The target is the PIN domain nuclease of a toxin-antitoxin system from Streptacidiphilus jiangxiensis.

Target sequence: MTSSSLRAVPDASAVLAFVFDEQGAHAVEQLLPVSAIGTDNLTEVLVRCHARGYQRTGQELAADLQALGLQVVNGTTADQAARAAELVHLSKLEKDKHNGRTLARGDGQALALAERLGLPVVTGDTLWTELQHLVQVQIALFR

Starting nanobody (the binder), numbered sequentially along the chain: QVQLVESGGGLVQPGRSLRLSCAASGYIDSSDAMAWYRQAPGKQRELVASILSPRFTSYADSVKGRFTISRDNGKNTVYLQMNSLKPEDTAVYYCNVQVTDYWGQGTQVTVSS

Predicted complex (target, then binder):
Amino acid sequence: MTSSSLRAVPDASAVLAFVFDEQGAHAVEQLLPVSAIGTDNLTEVLVRCHARGYQRTGQELAADLQALGLQVVNGTTADQAARAAELVHLSKLEKDKHNGRTLARGDGQALALAERLGLPVVTGDTLWTELQHLVQVQIALFR
Amino acid sequence: QVQLVESGGGLVQPGRSLRLSCAASGYIDSSDAMAWYRQAPGKQRELVASILSPRFTSYADSVKGRFTISRDNGKNTVYLQMNSLKPEDTAVYYCNVQVTDYWGQGTQVTVSS
């Protein structure tokens, strides 16, 4: 599996659903060999695992996920950072349409990476599907 | 409040197997990591194995390949399958819920001729 075979960018919620064996875990597992994640979203995954008492180091956990096929995209360009911030901002301008819900910083980062790579983003958060008009890539729910 | 009760310990000969069980009374989040620790006489308690989910387990180097941790969320129970037991595995084995720091009373495992 190489970077040329990538087909999706899962957000932290998708990867965590797999790690925690939650609803939709099998669907995410099937996607891991063709998935890319940014380092900021990987950090969120690792932090959430440690908060649940997982005893292995972040390096070991990251290696386990990579062994399952998840590709880590190192580095965030200034354009990605600016786009992530813009998406968060735009979500706030529409918050009344979405019961006060907005994109978190990490959500914007996952979406901006997906746009940079030209790949669909995969999430468990239904808010994102209401924001499809803001993004240049397909948003899909894994559950 | 959660109570943890270990069972399955005993006296066995080297090379034999035991299966430890830890039954929890009360609620444990299925996403919370659970673990087995052991403490031999005169030594500090050490982590033996932990489980977050079926694909995410960890083991002390001294037990890798011989011990297997598993979990049945429907029975609110965590298990430790101990194969190829050695005298150095002799200890009191404790079950633990990692984030809440609840501990069982322990079950004695003695591996001796």
């Amino acid at each position: 599996m190489t970077s040329s075979s990538l087909r999706a960018v899962p957000d932290a919620s998708a990867v965590l659903a797999f790690v925690f064996d939650e609803q939709g875990a099998h669907a995410v597992e099937q996607l891991l060999p063709v998935s890319a994640i940014g380092t900021d979203n990987l950090t969120e995954v690792l932090v959430r695992c440690h908060a649940r008492g997982y005893q292995r180091t972040g390096q070991e956990l990251a290696a386990d996920l990579q062994a399952l096929g998840l590709q880590v995209v190192n580095g965030t360009t200034a354009d990605q950072a600016a786009r992530a911030a813009e998406l968060v901002h735009l979500s706030k301008l529409e918050k009344d349409k979405h019961n006060g819900r907005t994109l978190a910083r990490g959500d914007g980062q996952a979406l901006a990476l997906a746009e940079r790579l030209g790949l669909p983003v995969v999430t468990g958060d239904t808010l994102w599907t209401e924001l499809q008009h803001l993004v240049q890539v397909q948003i899909a729910l894994f559950r | 409040q959660v109570q943890l009760v270990e069972s399955g310990g005993g006296l066995v000969q080297p090379g034999r197997s035991l299966r430890l069980s830890c039954a929890a009374s009360g609620y444990i989040d299925s996403s919370d990591a659970m673990a087995w620790y052991r403490q031999a006489p005169g030594k500090q308690r050490e982590l033996v194995a932990s489980i977050l989910s079926p694909r995410f387990t960890s083991y002390a180097d001294s037990v890798k390949g011989r011990f297997t941790i598993s979990r049945d969320n429907g029975k609110n129970t965590v298990y430790l399958q101990m194969n190829s037991l050695k005298p150095e595995d002799t200890a009191v084995y404790y079950c633990n819920v990692q984030v809440t720091d609840y501990w069982g009373q322990g079950t004695q495992v003695t591996v001796s001729s």

All structures and outcomes here are computed, and none has been confirmed by experiment.

Are glycine in place of Ser30 and tyrosine in place of Asp32 predicted to be deleterious to binding? In the binder's CDR1, Ser30 has no stable contact, while Asp32 forms a salt bridge with target Arg52.

Prediction: No; the pair is advantageous, and this variant becomes the current lead. Tyr32 lies against target Arg52, Gly30 has no lasting partner, and binder Ser53 gains contact with target Phe20. An aromatic ring may suit the arginine's flat, charged end, but neither substitution can be credited alone.

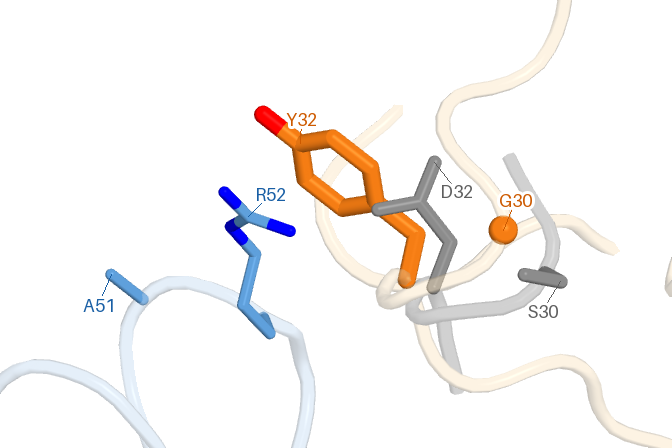
Tyrosine in place of Asp32 and glycine in place of Ser30, with old side chains gray, new ones orange, and target Ala51 and Arg52 blue. The close-ups each come from a single predicted structure, whose polar contacts are dashed; a bond that most other predictions lack is treated as absent in the text.

Can a variant with tryptophan in place of Ala33 and tyrosine in place of Phe56 be expected to out-bind the current lead? Ala33 in CDR1 makes a backbone-to-backbone hydrogen bond with target Arg52 and touches Gly53. Phe56 in CDR2 rests against target Phe18, Val19, Tyr54 and Leu61.

Prediction: No, it falls far short. No reliable binding arrangement emerges. Tryptophan may crowd the backbone pairing, or the tyrosine hydroxyl may sit poorly in a hydrophobic patch.

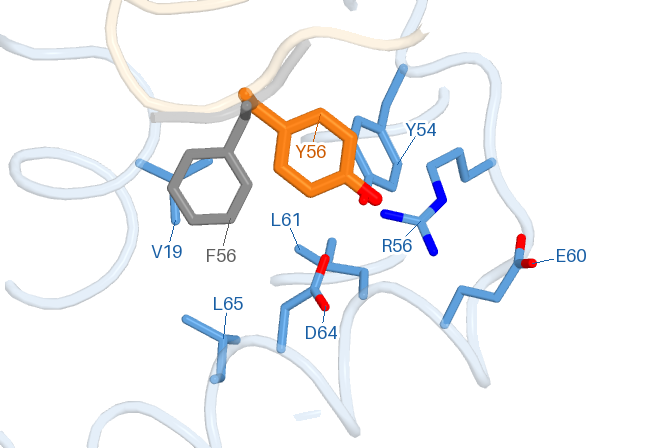
Tyrosine in place of Phe56, overlaid on the earlier design's pose, near target Val19, Tyr54, Leu61 and Leu65.

Do isoleucine in place of Tyr32 and methionine in place of Leu52 weaken the modelled interaction? Binder Tyr32 contacts target Arg52, and Leu52 in CDR2 contacts target Phe20 and Tyr54.

Prediction: Yes, they weaken it greatly. The binder cannot be placed with confidence. Both replacements are hydrophobic, which suggests that shape matters at one or both sites.

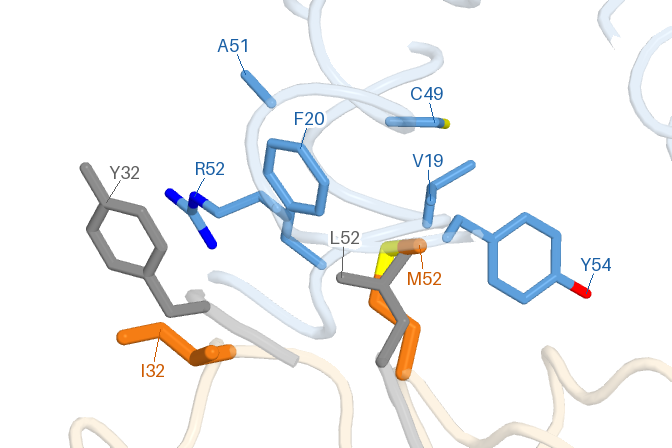
Methionine in place of Leu52 and isoleucine in place of Tyr32, with target Phe20, Arg52 and Tyr54.

Are alanine in place of Thr57 and glycine in place of Gln98 deleterious to predicted binding? Thr57 in CDR2 only grazes target Arg56. Gln98 in CDR3 lies against target Gly53 and Gln55, hydrogen bonding to the latter.

Prediction: No; together they are advantageous, and both are carried forward. Ala57 just brushes target Tyr54, as Gly98 does Gly53 and Gln55. Target Gln55 now meets binder Ala35 and hydrogen bonds to Ser50, and binder Leu52 reaches target Val19, although binder Asp29 and Ser31 lose polar links to target Arg52. The smaller residues may let the neighbouring surface settle closer.

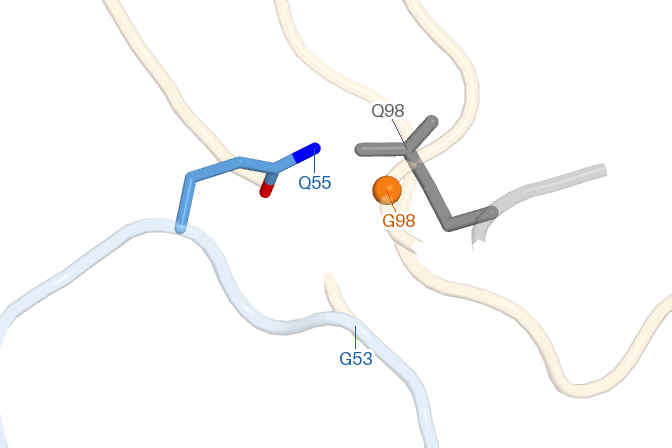
Glycine in place of Gln98, with target Gly53 and Gln55.

Can a variant with tyrosine in place of Ser58 and glutamate in place of Gly98 surpass the current lead in predicted binding? Ser58 in CDR2 hydrogen bonds to target Tyr54 and Arg56 and rests against the latter. Gly98 skims target Gly53 and Gln55.

Prediction: No, it falls short by a wide margin. Tyr58 contacts target Gln55 and Arg56, while Glu98 touches target Gly53 and hydrogen bonds to Gln55. The contacts just gained by binder Ala35, Ser50 and Leu52 vanish and the CDR1 polar links return, suggesting that added bulk undoes the closer fit.

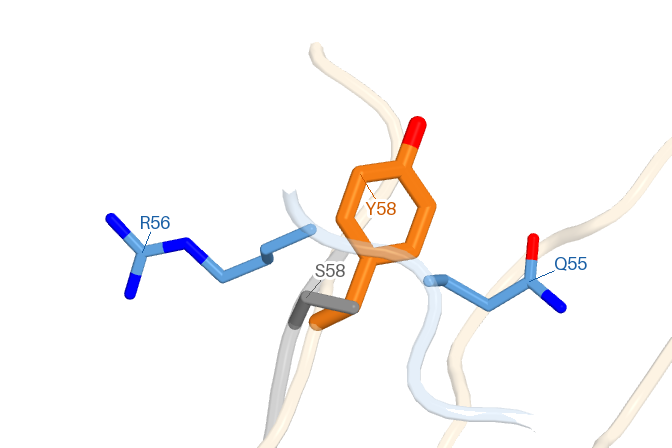
Tyrosine in place of Ser58, with the old binder overlaid on the new pose, near target Gln55 and Arg56.

Do tyrosine in place of Arg55 and histidine in place of Gly98 weaken the computed interaction? Arg55 in CDR2 lies along target Phe18, Asp21, Ala25 and His26 and forms salt bridges with Asp21 and Glu29. Gly98 has only glancing contact with target Gly53 and Gln55.

Prediction: Yes, severely. No dependable pose is found, so contacts cannot explain the result. Crowding at binder position 98 or a poorly fitting ring at 55 could be responsible.

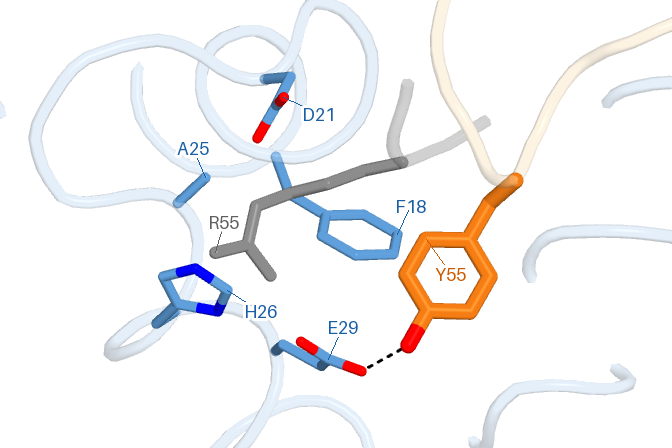
Tyrosine in place of Arg55, with target Phe18, Asp21, His26 and Glu29.

Is glycine in place of Ser58 expected to be deleterious to binding? This binder serine hydrogen bonds to target Tyr54 and Arg56 and leans on that arginine.

Prediction: No; it is highly advantageous and joins the current lead. Gly58 hydrogen bonds to target Tyr54 through its backbone. Binder Ser50 gains a hydrogen bond to the backbone of target Gln55 and a contact with Arg56, and the backbone of binder Tyr59 bonds to that same arginine. Binder Phe56 loses contact with target Phe18. Removing the side chain probably lets CDR2 draw nearer to the target's Tyr54 to Arg56 loop segment.

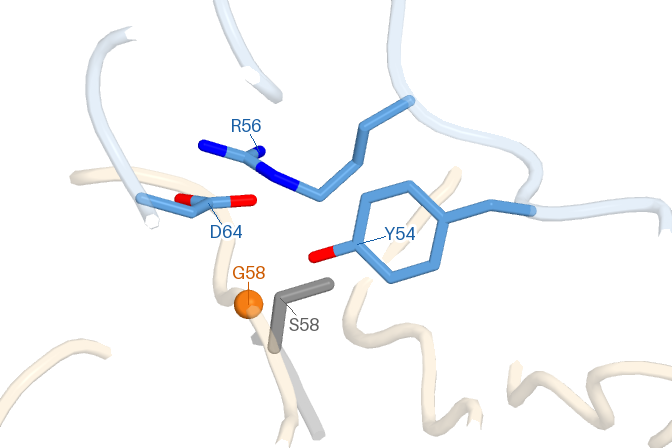
Glycine in place of Ser58, with target Tyr54, Arg56 and Asp64.

Can a variant with leucine in place of Arg55 be expected to out-bind the current lead? The binder arginine pairs with the charges of target Asp21 and Glu29 and also touches Phe18, Ala25 and His26.

Prediction: No, it ties, and Arg55 stays. Leucine keeps contact with target Phe18, Asp21 and His26 but forms no salt bridge. Those bridges apparently add little net benefit, perhaps because water competes for the charges.

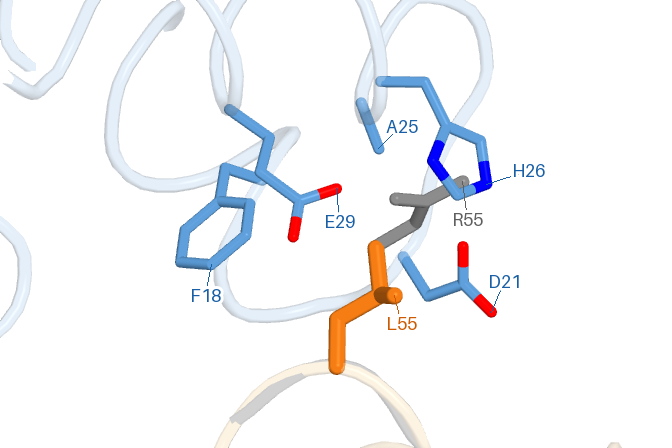
Leucine in place of Arg55, with target Phe18, Asp21, His26 and Glu29.

Does lysine in place of Arg55 weaken the modelled interaction? This substitution keeps the positive charge that the binder presents to target Asp21 and Glu29.

Prediction: No, the interaction is essentially unaffected, and the current lead stands. Lysine lies against target Phe18, Asp21 and Ala25 and retains only the Glu29 salt bridge. As with leucine, a run of aliphatic carbons may supply most of what this site needs.

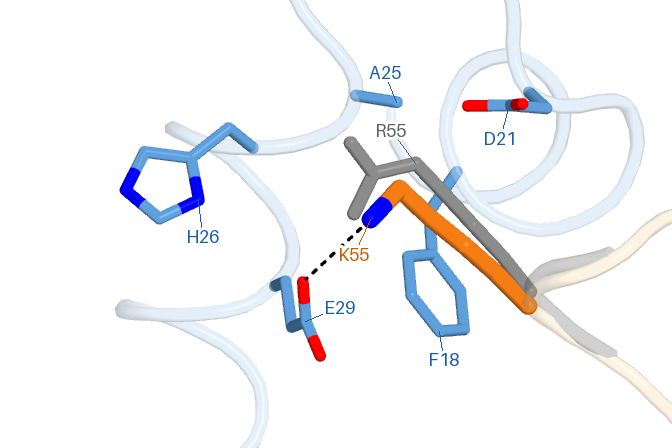
Lysine in place of Arg55, with target Phe18, Asp21, Ala25 and Glu29.

Is asparagine in place of Gly58 deleterious to predicted binding? Binder Gly58 makes a backbone hydrogen bond to target Tyr54.

Prediction: Yes, it is deleterious. Asn58 hydrogen bonds to target Tyr54 and touches Arg56 and Asp64, and binder Tyr37 and Asn96 pick up target Gln55. However, binder Ser50 loses its packing against target Gln55 and Arg56 and its bond to the Gln55 backbone. The new side chain seems to displace contacts worth more than those it adds.

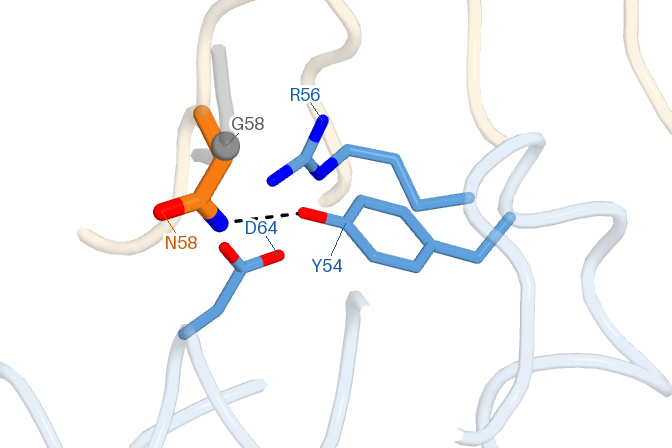
Asparagine in place of Gly58, with target Tyr54, Arg56 and Asp64.

Can a variant with leucine in place of Ile51 and arginine in place of Tyr59 exceed the current lead's predicted affinity? In CDR2, Ile51 scarcely reaches target Tyr54, and the Tyr59 backbone hydrogen bonds to target Arg56.

Prediction: No, it falls short. Leu51 has no persistent contact, Arg59 keeps the backbone bond, and binder Lys64 no longer sits near the like charge of target Arg56. These contacts do not account for the decline.

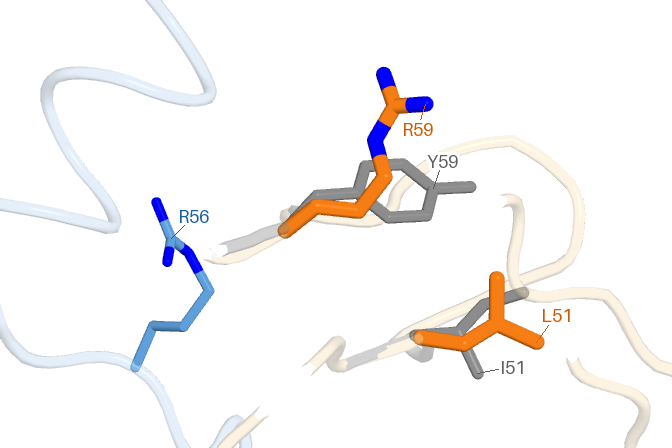
Arginine in place of Tyr59 and leucine in place of Ile51, with target Arg56.

Do methionine in place of Ser31 and aspartate in place of Gly58 weaken the computed interaction? Ser31 in CDR1 touches target Arg52, and the Gly58 backbone bonds to target Tyr54.

Prediction: Yes, greatly. The Met31 backbone hydrogen bonds to target Arg52, and Asp58 forms a salt bridge with target Arg56. Yet binder Ala35, Leu47 and Ser50 lose their packing against target Gln55, Arg56 and Tyr54, respectively. The charge pair probably cannot repay a disturbed fit, though methionine may share the blame.

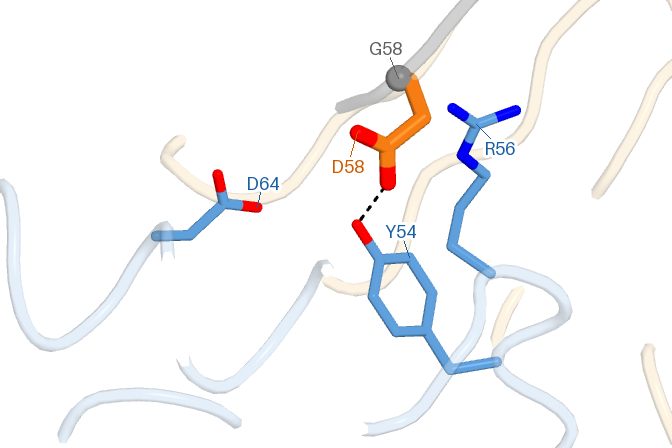
Aspartate in place of Gly58, with the old binder overlaid on the new pose, near target Tyr54, Arg56 and Asp64.

Is arginine in place of Leu52 predicted to be deleterious to binding? This binder leucine now nestles among target Val19, Phe20, Cys49, Arg52 and Tyr54.

Prediction: Yes, strongly so. The variant has no trustworthy bound pose. A long, charged side chain is probably ill suited to a largely hydrophobic pocket already bordered by a target arginine.

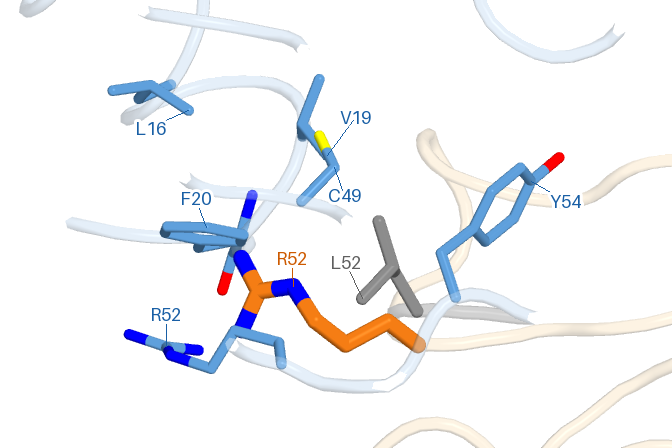
Arginine in place of Leu52, overlaid on the earlier design's pose, near target Val19, Phe20, Cys49, Arg52 and Tyr54.

Can a variant with serine in place of Leu52 and glutamate in place of Gly98 be expected to out-bind the current lead? Leu52 occupies the pocket around target Phe20 and Tyr54, while Gly98 lightly touches target Gly53 and Gln55.

Prediction: No, it falls far short. Its position on the target is uncertain. Serine may leave the pocket underfilled and glutamate may crowd the target loop, but their effects cannot be separated.

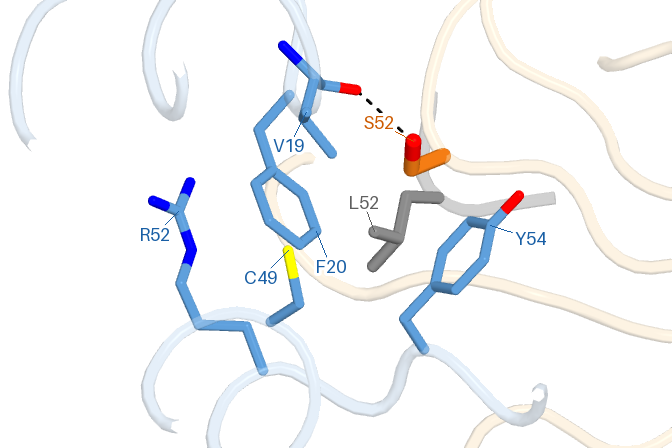
Serine in place of Leu52, with target Val19, Phe20, Cys49, Arg52 and Tyr54.

Do serine in place of Gly58 and glutamate in place of Gly98 weaken the modelled interaction? The first binder glycine hydrogen bonds to target Tyr54, and the second grazes target Gly53 and Gln55.

Prediction: Yes, by a large margin. Ser58 touches target Arg56 and Glu98 hydrogen bonds to target Gln55, but binder Ala33, Ala35 and Leu47 lose their packing against target Tyr54, Gln55 and Arg56, respectively. Side chains at these sites again appear to hold the binder away from the loop.

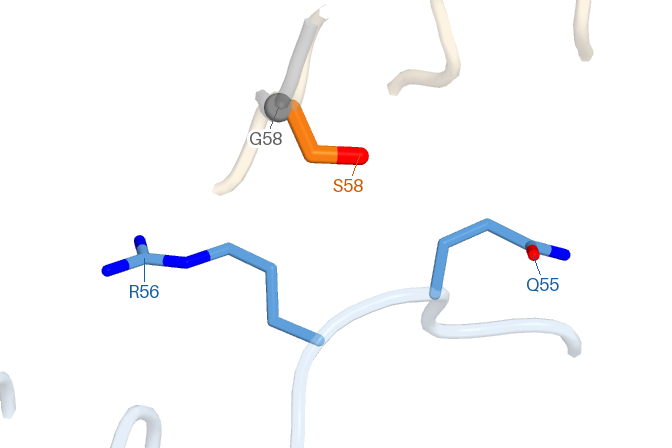
Serine in place of Gly58, with the old binder overlaid on the new pose, near target Gln55 and Arg56.

The best design overall carries glycine in place of Ser30, Ser58 and Gln98, tyrosine in place of Asp32, and alanine in place of Thr57. Its interface is modelled with confidence, and it is predicted to bind far better than the starting nanobody.

Final sequence: QVQLVESGGGLVQPGRSLRLSCAASGYIDGSYAMAWYRQAPGKQRELVASILSPRFAGYADSVKGRFTISRDNGKNTVYLQMNSLKPEDTAVYYCNVGVTDYWGQGTQVTVSS

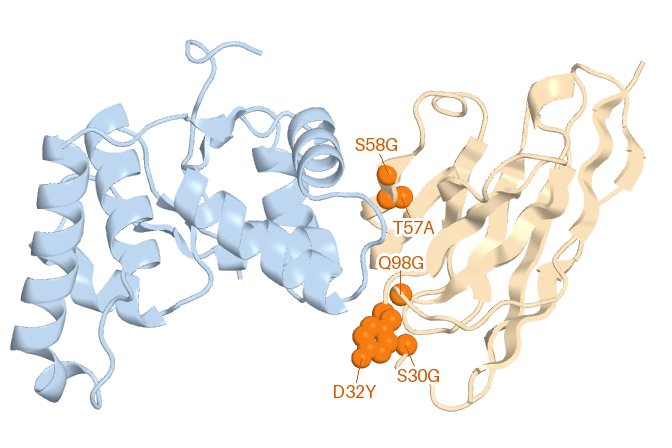
The whole final complex, with the target pale blue, the binder pale orange, and side chains that differ from the start as orange spheres.

The predictions favor a binder that fits closely against the target from Arg52 to Arg56. Binder Ala33, Gly58 and Tyr59 supply backbone hydrogen bonds, Ser50 adds a small polar side chain, and Ala35 and framework Leu47 provide nonpolar packing. Glycine at binder position 58 has the clearest support. Glycine at 98 and tyrosine at 32 also appear favorable, though each was introduced alongside another substitution.

Next to this stretch, the favored designs keep hydrophobic binder residues: Leu52 among target Val19, Phe20, Cys49 and Tyr54, and Phe56 against target Leu61, Leu65 and Leu68. Binder position 55 accepts arginine, lysine or leucine about equally. The predictions argue against arginine at binder position 52 and a side chain at 58, and, less certainly, against other replacements of Leu52 or bulk at 33 and 98. They also disfavor extra hydrogen bonds or salt bridges that come at the cost of the close fit to the target loop.